Designing an antibody Fv against an arginine transporter

The target is an arginine transporter from Alphaproteobacteria: MKTFAFAAALAVFSVPVIEAHAGPIESACLRSDRPGASRGLCGCIQNAADLTLTRGDQKQAARFFRDPHEAQEVRQSDRRRDAAFWERYRRFGATAEAFCS

The starting Fv, numbered sequentially along each chain (H: for heavy, L: for light, no prefix for target residues): VH: QVQLVQSGAEVKKPGASVKVSCKASGYLTSLISIHWVRQAPGQGLEWMGYIVMHNGETKYHQNFKDRVTMTRDTSISTAYMELSRLRSDDTAVYYCARRDVFGGGSGGFDYWGQGTTVTVSS VL: DIVMSQSPSSLSASVGDRVTITCKSSQSLLYSRNGYYRLAWYQQKPGKSPKLLIYWAKFLQSGVPDRFSGSGSGTDFTLTISSLQPEDFATYYCQQFYSGTTFGQGTKLEIK

Here is the predicted structure of the unmutated complex.
């Protein structure tokens, strides 16, 4: 009487670990050496950006971490596009302040 | 619109402690670091350290590390600097100044408090 | 600490003069990520808080008159006032923000 050993093959589904890619604000924030730029804070600031800024806006805002002079140029610009962006940028800052405090 | 307002002048005896407050108001009050800078009479500016308002992270200059404590109360957007074991050469004006966490700031200290005079005398 | 050495310690000049103040750091202040230098200049009038004039060695802070300018690279930096005005009587400080923060000892500018 031959005993059939039932080998249960555990199919280990390699669920691809979808690593959340850091958004442009989070990446720029993490690369800054400003006091308080931690992983938790930079992630929270990115969430605020996702609620208040378009993807194009986020690319522009991310450059401000590297090139802060660009922010001053946009702030002082007479162009209507820059004024509209600056209003969204200020709302982003206020939202981040509320979320990440 | 951004403003840093400090507590009033203090007169202390050697060996005492002093606690100076700095209230932040305006656009950002949590996503900032508050730096403390002192100036003895007729002397230059001396950086003491900072506190990050949102998480309480601190960094102290080595000259003050054993005597300074920086704290904050986020509910009233106020930072505190306490200096213990005061000596006569701690007589100075104590300033707070802010630096943004955000990338849009100048990287320098754009906003300063009005200063708090601390006099240490017997 | 990065040592910041200013010169001169004091000077007297007349209204309309071109004034130059120098600042030397004990190491390069270059921030490789953007190619700018982590140096600021402040003006302080008697009994007042310091006021930011120049950031990243060369950019003029908003509201500062354009007679002020900053230049330099590596370890050597200069603040220039192109045509001195009576309100420019003050002490001027350089500051590094490369590693922690240190200030130069100051340059007192007196108007003749």
């Amino acid at each position: 009487m031959k005993t059939f050993a039932f080998a249960a093959a555990l199919a280990v589904f390699s669920v691809p670990v979808i690593e959340a890619h850091a958004g442009p604000i989070e990446s720029a924030c993490l690369r800054s050496d400003r006091p308080g730029a931690s992983r938790g804070l930079c992630g929270c600031i990115q969430n605020a950006a996702d609620l208040t800024l378009t993807r194009g806006d986020q690319k522009q805002a991310a450059r401000f971490f590297r090139d802060p002079h660009e922010a001053q140029e946009v702030r002082q610009s007479d162009r209507r596009r820059d004024a509209a962006f600056w209003e969204r940028y200020r709302r982003f800052g206020a939202t981040a302040e509320a979320f990440c405090s | 619109q951004v403003q840093l307002v400090q507590s009033g002048a203090e007169v202390k005896k050697p060996g005492a402690s002093v606690k100076v407050s700095c209230k932040a108001s305006g656009y950002l009050t949590s996503l900032i670091s508050i730096h403390w800078v002192r100036q003895a009479p007729g002397q230059g500016l001396e950086w003491m350290g900072y506190i990050v308002m949102h998480n309480g992270e601190t960094k102290y200059h080595q000259n003050f590390k054993d005597r300074v404590t920086m704290t904050r109360d986020t509910s009233i957007s106020t930072a505190y600097m306490e200096l213990s074991r005061l000596r006569s050469d701690d007589t100075a004006v104590y300033y707070c100044a802010r630096r943004d966490v955000f990338g849009g700031g100048s990287g320098g200290f754009d906003y300063w408090g009005q200063g708090t005079t601390v006099t240490v005398s017997s | 600490d990065i040592v910041m050495s200013q010169s001169p310690s004091s000077l007297s000049a007349s209204v309309g003069d071109r004034v130059t103040i120098t600042c030397k750091s004990s190491q390069s202040l270059l921030y490789s990520r953007n190619g700018y230098y982590r140096l600021a200049w402040y003006q302080q009038k008697p009994g007042k808080s310091p006021k930011l004039l120049i950031y990243w060695a060369k950019f003029l802070q908003s509201g500062v008159p354009d007679r002020f300018s900053g230049s330099g690279s590596g370890t050597d930096f200069t603040l220039t006032i192109s045509s001195l005005q009576p309100e420019d009587f003050a002490t001027y400080y350089c500051q590094q923000f490369y590693s922690g923060t240190t200030f130069g000892q100051g340059t007192k500018l007196e108007i003749k």

All structures here are predicted, and every binding outcome is computed from them rather than measured.

1. Problem: Is binding gained or reduced with H:V101W? Solution: Gained, by prediction. In CDR-H3, valine only grazes R34, P35, L41 and F65. Tryptophan lies against C29, R34, P35, A37, L41 and I45, hydrogen-bonds to the P35 backbone, and bonds to R34 through its own backbone. Its large ring probably fills a mostly nonpolar hollow that valine cannot span. This mutant becomes the parent.

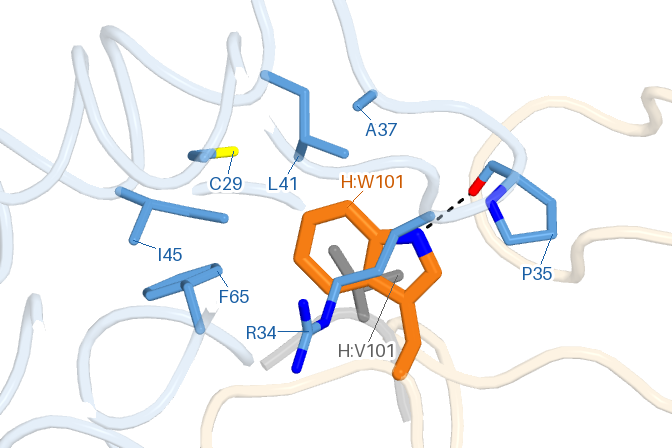
H:V101W among C29, R34, P35, A37, L41 and I45, with the old side chain gray, the new one orange and target residues blue. Each close-up shows one of several predicted models, with close polar atoms joined by dashes; the text counts only contacts that most of the models share.

2. Problem: Would H:S30L/H:L31H outcompete the parent for the target? Solution: No, it is predicted to lose by a wide margin. In CDR-H1, H:L30 keeps the backbone hydrogen bond to E97 but lacks serine's bond to S101. H:H31 still meets A96 but gives up leucine's contact with L41 and its backbone bond to E97. A polar ring may suit this nonpolar spot poorly, though either change could be responsible. The parent stays.

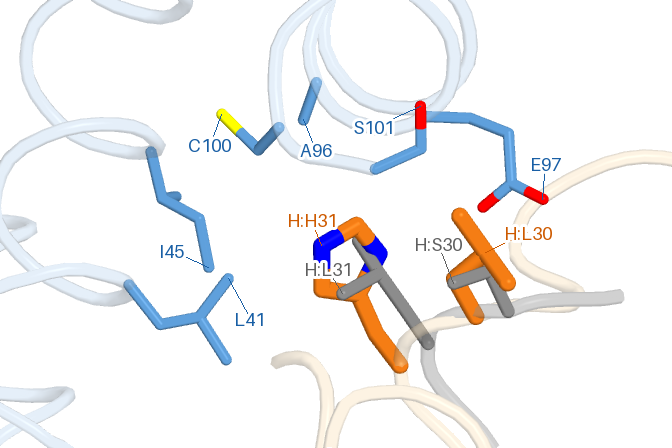
H:S30L/H:L31H with L41, A96, E97 and S101.

3. Problem: Can I order L:R33Y/L:W56Y without worrying about losing binding? Solution: Yes, binding is predicted to improve. In CDR-L1, tyrosine rests against R31 and R66 as arginine does, though without the hydrogen bond to the R31 backbone. In CDR-L2, either ring covers P68. Nearby, L:Y36 switches its hydrogen bond from H69 to D67, and L:Y55 picks up H69. Removing a positive charge beside target arginines may help, but the two changes are not separated. Both are carried forward.

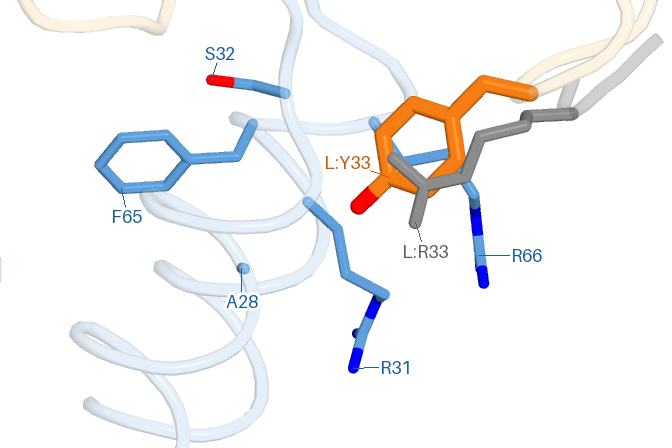
L:R33Y beside R31, S32 and R66.

4. Problem: Does H:S106N impair binding to the target? Solution: No, modelled binding is left intact. This CDR-H3 serine only brushes Q72, and asparagine only brushes P68. Exchanging small polar side chains at the rim seems to matter little, and the parent is kept.

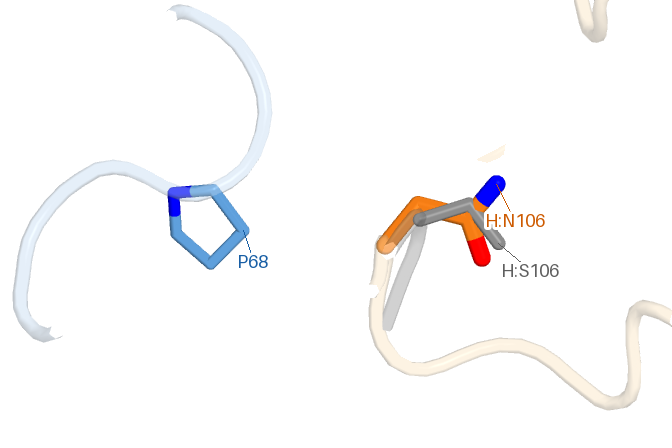
H:S106N near P68.

5. Problem: Up, down or flat: how does H:Y50H affect binding? Solution: Flat, as computed. The CDR-H2 tyrosine leans on P35, whereas the smaller histidine hardly reaches it, and H:E57 also loses touch with that proline. These contacts appear dispensable, perhaps because H:W101 already covers P35. The parent keeps tyrosine.

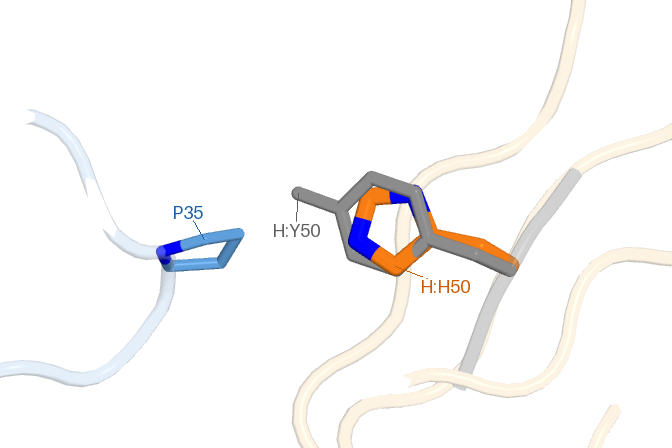
H:Y50H next to P35.

6. Problem: Is binding gained or reduced with H:H54N/L:Y33R? Solution: Reduced, by prediction. In CDR-H2, asparagine trades histidine's contact with L41 for a hydrogen bond to the C100 backbone. L:R33 regains its bond to the R31 backbone but loses tyrosine's packing against R31 and R66. The new bonds apparently fail to repay the lost packing and the return of a positive charge, although the cost cannot be assigned to one change. Neither is kept.

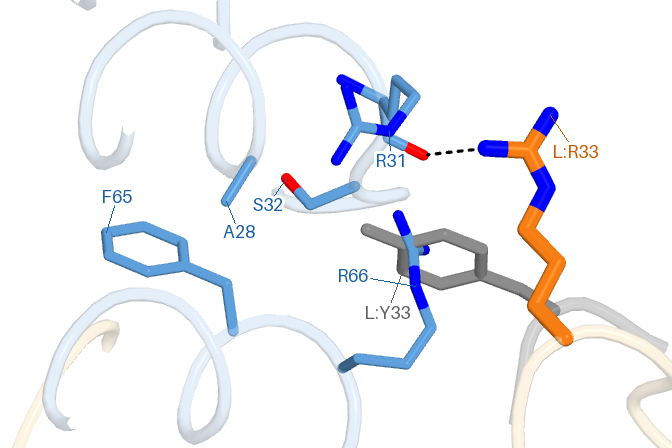
L:Y33R beside R31, S32 and R66.

7. Problem: Would H:S30R/H:S33T outcompete the parent? Solution: Yes, the prediction suggests it would. Arginine preserves the hydrogen bonds to E97 and S101, adds one to the E97 backbone, and lays its long side chain along both residues. Also in CDR-H1, H:T33 comes just within reach of P35, and H:Y27 gains a bond to the R90 backbone. The contacts point toward H:R30, but threonine may contribute. Both changes enter the parent.

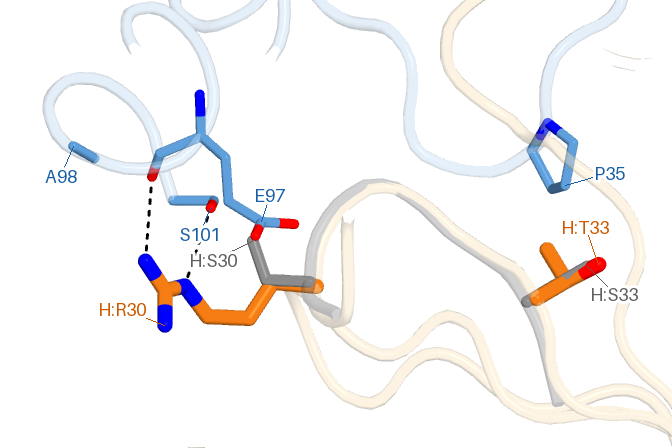
H:S30R/H:S33T with P35, E97, A98 and S101.

8. Problem: Can I order H:R30S/H:W101E without risking binding? Solution: No, predicted binding drops. Glutamate holds the backbone bond to R34 and still touches P35, but it leaves A37, L41 and I45 and loses the bond to the P35 backbone. A carboxylate is probably a poor substitute for a broad ring on this greasy surface. Serine also surrenders arginine's packing along E97 and S101, so both changes may cost something. The parent stands.

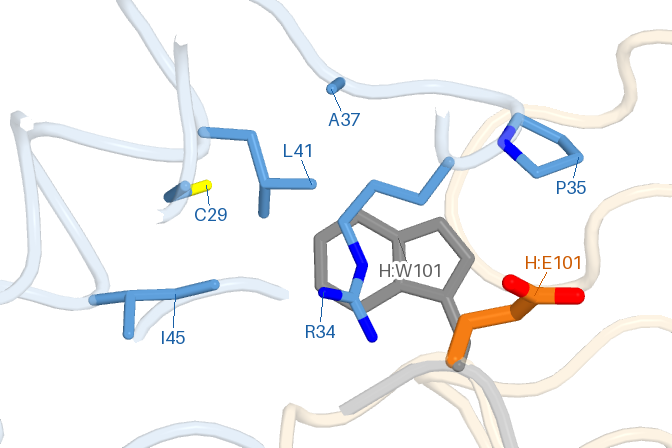
H:W101E among R34, P35, A37, L41 and I45.

9. Problem: Does H:R30S/H:G103L impair binding? Solution: Yes, modelled binding is impaired. Serine again makes less contact with E97 and S101. In CDR-H3, leucine presses against Y89, but the backbone hydrogen bonds from H:G103 and H:G104 to that tyrosine disappear. Glycine may permit a close approach that leucine prevents, though its effect is mixed with that of losing arginine. The mutant is set aside.

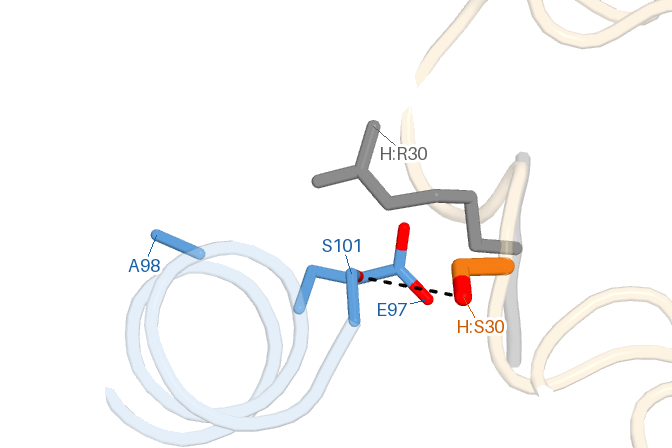
H:R30S beside E97, A98 and S101.

10. Problem: Up, down or flat: how does H:F102G/H:S106L affect binding? Solution: Down, as computed. The CDR-H3 phenylalanine sits on a helix face formed by Y89, F92, G93 and A96, where the absence of a side chain at G93 probably makes room for a ring. H:G102 abandons that surface and instead forms a backbone bond to R34. H:L106 gains contact with Q72, while H:G104 loses its bond there. The missing ring is the likelier cause, but it is not tested alone. The parent remains.

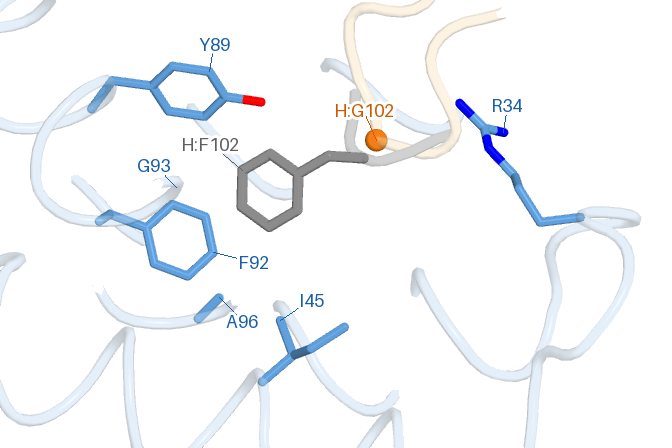
H:F102G with R34, Y89, F92, G93 and A96.

11. Problem: Is binding gained or reduced with H:L31E/L:R38H? Solution: Greatly reduced, by prediction. H:E31 loses leucine's packing against A96 and E97 and its backbone bond to E97, retaining only a glancing contact with S101. Repulsion from E97 is plausible. In CDR-L1, histidine still hydrogen-bonds to D33, but arginine's salt bridge is gone. Either loss could matter, though this mutant and mutant 2 both replace H:L31 and both fall steeply. Neither change is kept.

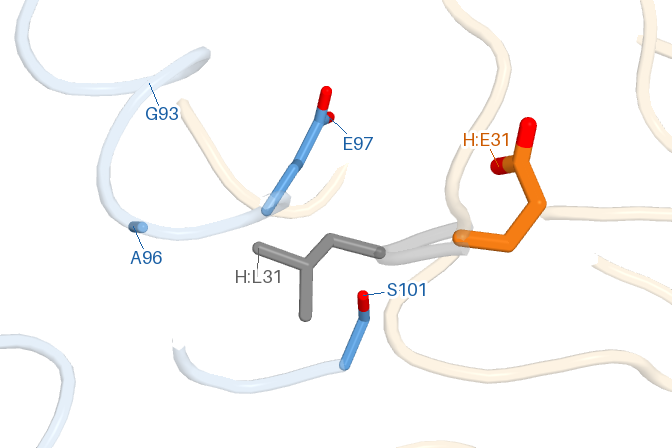
H:L31E near G93, A96, E97 and S101.

12. Problem: Would H:H54S/L:Y36K outcompete the parent? Solution: Plausibly not, as they are evenly matched in the prediction. Serine scarcely reaches L41 and S101, which histidine contacts. In CDR-L1, lysine stays against D67 and H69 and replaces tyrosine's hydrogen bond to D67 with a salt bridge. A gain may offset a loss, or both positions may simply be tolerant. The parent is unchanged.

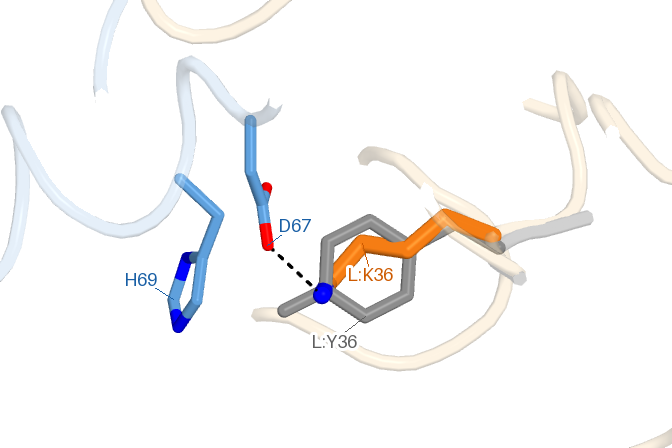
L:Y36K beside D67 and H69.

13. Problem: Can I order L:Y31D without worrying about losing binding? Solution: Yes, binding is expected to hold steady. This CDR-L1 tyrosine lies against D33 and hydrogen-bonds to its side chain and backbone, while aspartate makes no lasting contact with the target. The contacts do not explain why that loss is tolerated. The parent keeps tyrosine.

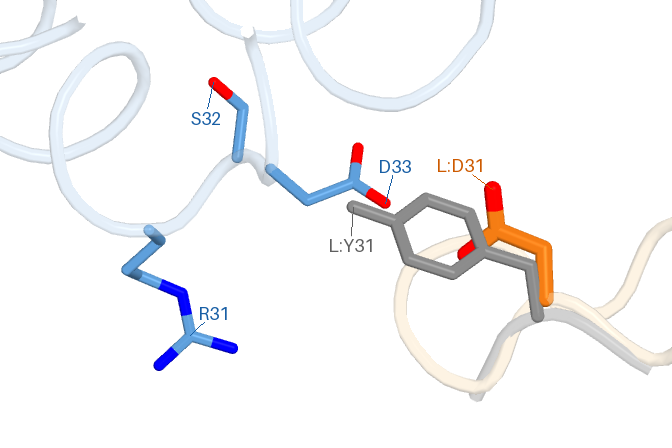
L:Y31D near R31, S32 and D33.

14. Problem: Does H:R30E/H:Y111R impair binding? Solution: Yes, predicted binding is weaker. Glutamate still lies along E97 and S101 and keeps its own backbone bond, but arginine's hydrogen bonds to S101 and the E97 backbone are lost. It also puts a negative charge beside E97, a likely penalty. Neither H:Y111 nor H:R111, in CDR-H3, makes steady contact with the target, though an indirect effect on the loop is possible. The parent stays.

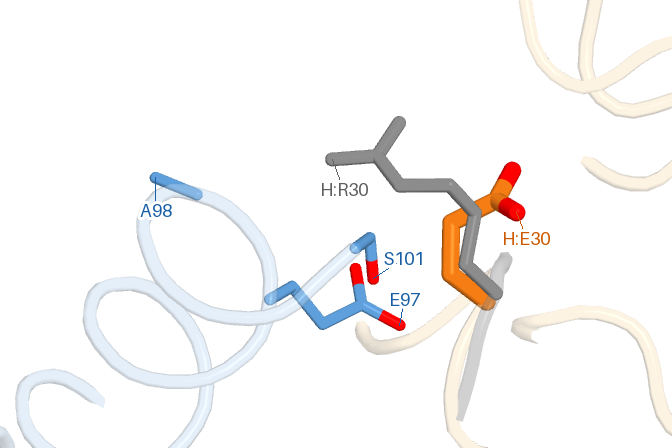
H:R30E beside E97, A98 and S101.

15. Problem: Up, down or flat: how does H:R30M affect binding? Solution: Flat, as modelled. Methionine loses the same hydrogen bonds as glutamate, while keeping the backbone bond to E97 and the packing along E97 and S101. This single change suggests that arginine's charge and side-chain bonds are optional, and that a long neutral side chain does as well. Arginine is retained.

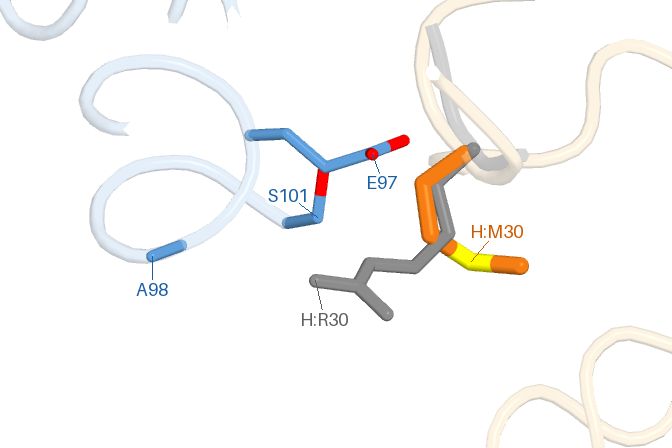
H:R30M beside E97, A98 and S101.

16. Problem: Is binding gained or reduced with H:L28G/H:T33V? Solution: Reduced, by prediction. In CDR-H1, leucine covers G93 and E97, whereas glycine only skims E97. Neighbouring H:Y27 also loses its hold on R90 and G93. Valine is about the size of threonine and touches P35 just as lightly, so the more likely explanation is that glycine removes packing and loosens the loop. The pair is discarded.

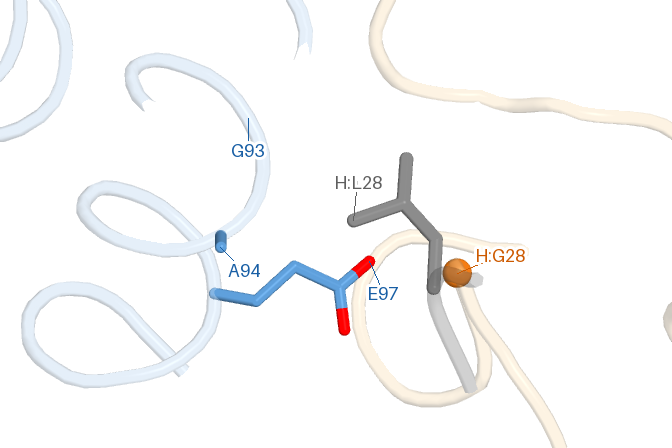
H:L28G near G93, A94 and E97.

17. Problem: Would H:V52W/H:W101D outcompete the parent? Solution: No, it is predicted to lose. Like glutamate in mutant 8, aspartate keeps the backbone bond to R34 and contact with P35, but no longer covers A37, L41 or I45. The tryptophan in CDR-H2 meets only P35, as valine does, so it apparently cannot stand in for the ring removed from CDR-H3. Its bulk may carry a separate cost, since H:Y50 and H:E57 lose contacts. The parent stands.

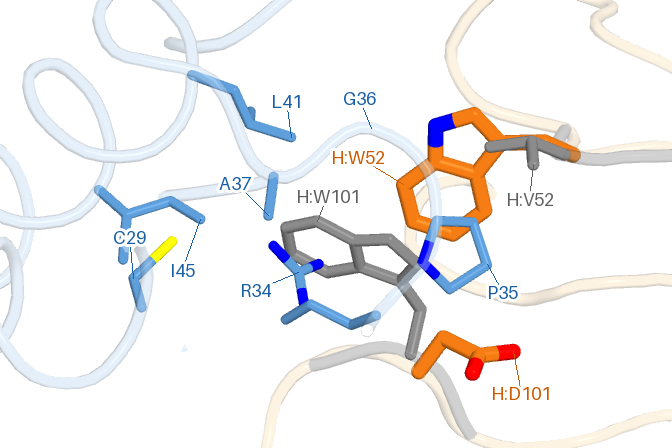
H:V52W/H:W101D with R34, P35, G36, A37, L41 and I45.

18. Problem: Can I order H:R30W without giving up binding? Solution: Yes, computed binding holds steady. Tryptophan preserves the hydrogen bonds with E97 and spreads over E97, C100 and S101, though it loses the bond to S101. As with methionine, a large side chain seems sufficient here without a positive charge. The parent keeps arginine.

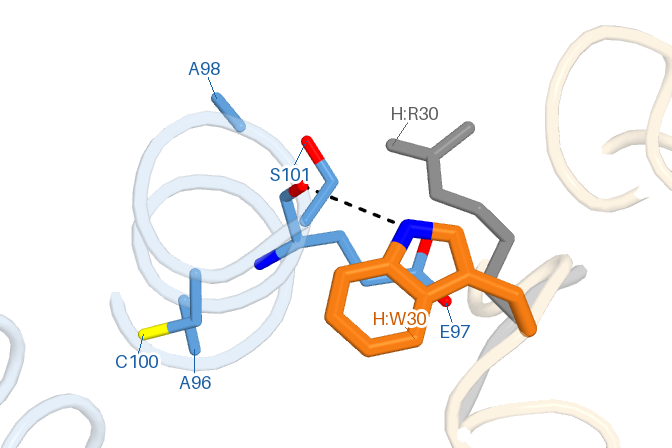
H:R30W with E97, C100 and S101.

The best design overall is mutant 7, which carries H:S30R/H:S33T/H:V101W/L:R33Y/L:W56Y. It is predicted to bind far better than the starting Fv, and its interface is modelled with confidence.

Its sequence is: VH: QVQLVQSGAEVKKPGASVKVSCKASGYLTRLITIHWVRQAPGQGLEWMGYIVMHNGETKYHQNFKDRVTMTRDTSISTAYMELSRLRSDDTAVYYCARRDWFGGGSGGFDYWGQGTTVTVSS VL: DIVMSQSPSSLSASVGDRVTITCKSSQSLLYSYNGYYRLAWYQQKPGKSPKLLIYYAKFLQSGVPDRFSGSGSGTDFTLTISSLQPEDFATYYCQQFYSGTTFGQGTKLEIK

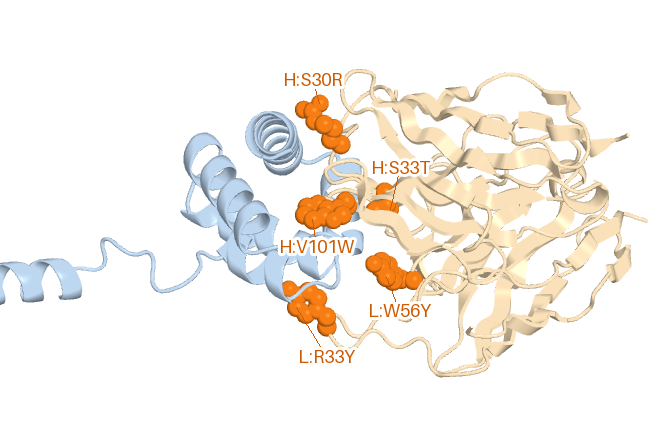
The whole final complex, with the target pale blue, the binder pale orange and the side chains that differ from the start as orange spheres.

The predictions favor aromatic residues in CDR-H3. The clearest case is H:W101, which spans the R34 to A37 loop and the nonpolar L41 and I45. Evidence from paired changes also supports H:F102 on the helix face from Y89 to A96, followed by glycine at H:G103. In CDR-H1, they favor the leucines H:L28 and H:L31, backbone hydrogen bonds to E97, and a large side chain at H:R30, where methionine or tryptophan serves about equally. On the light chain, again from paired changes, they favor the neutral ring of L:Y33 beside R31 and R66, and the salt bridge from L:R38 to D33.

H:Y50, H:S106 and L:Y31 each tolerate the single change tried. The predictions argue against acidic residues in place of H:W101 or beside E97, against stripping H:L28 or H:F102 down to glycine, and most strongly against the mutants that put a polar or charged side chain in place of H:L31.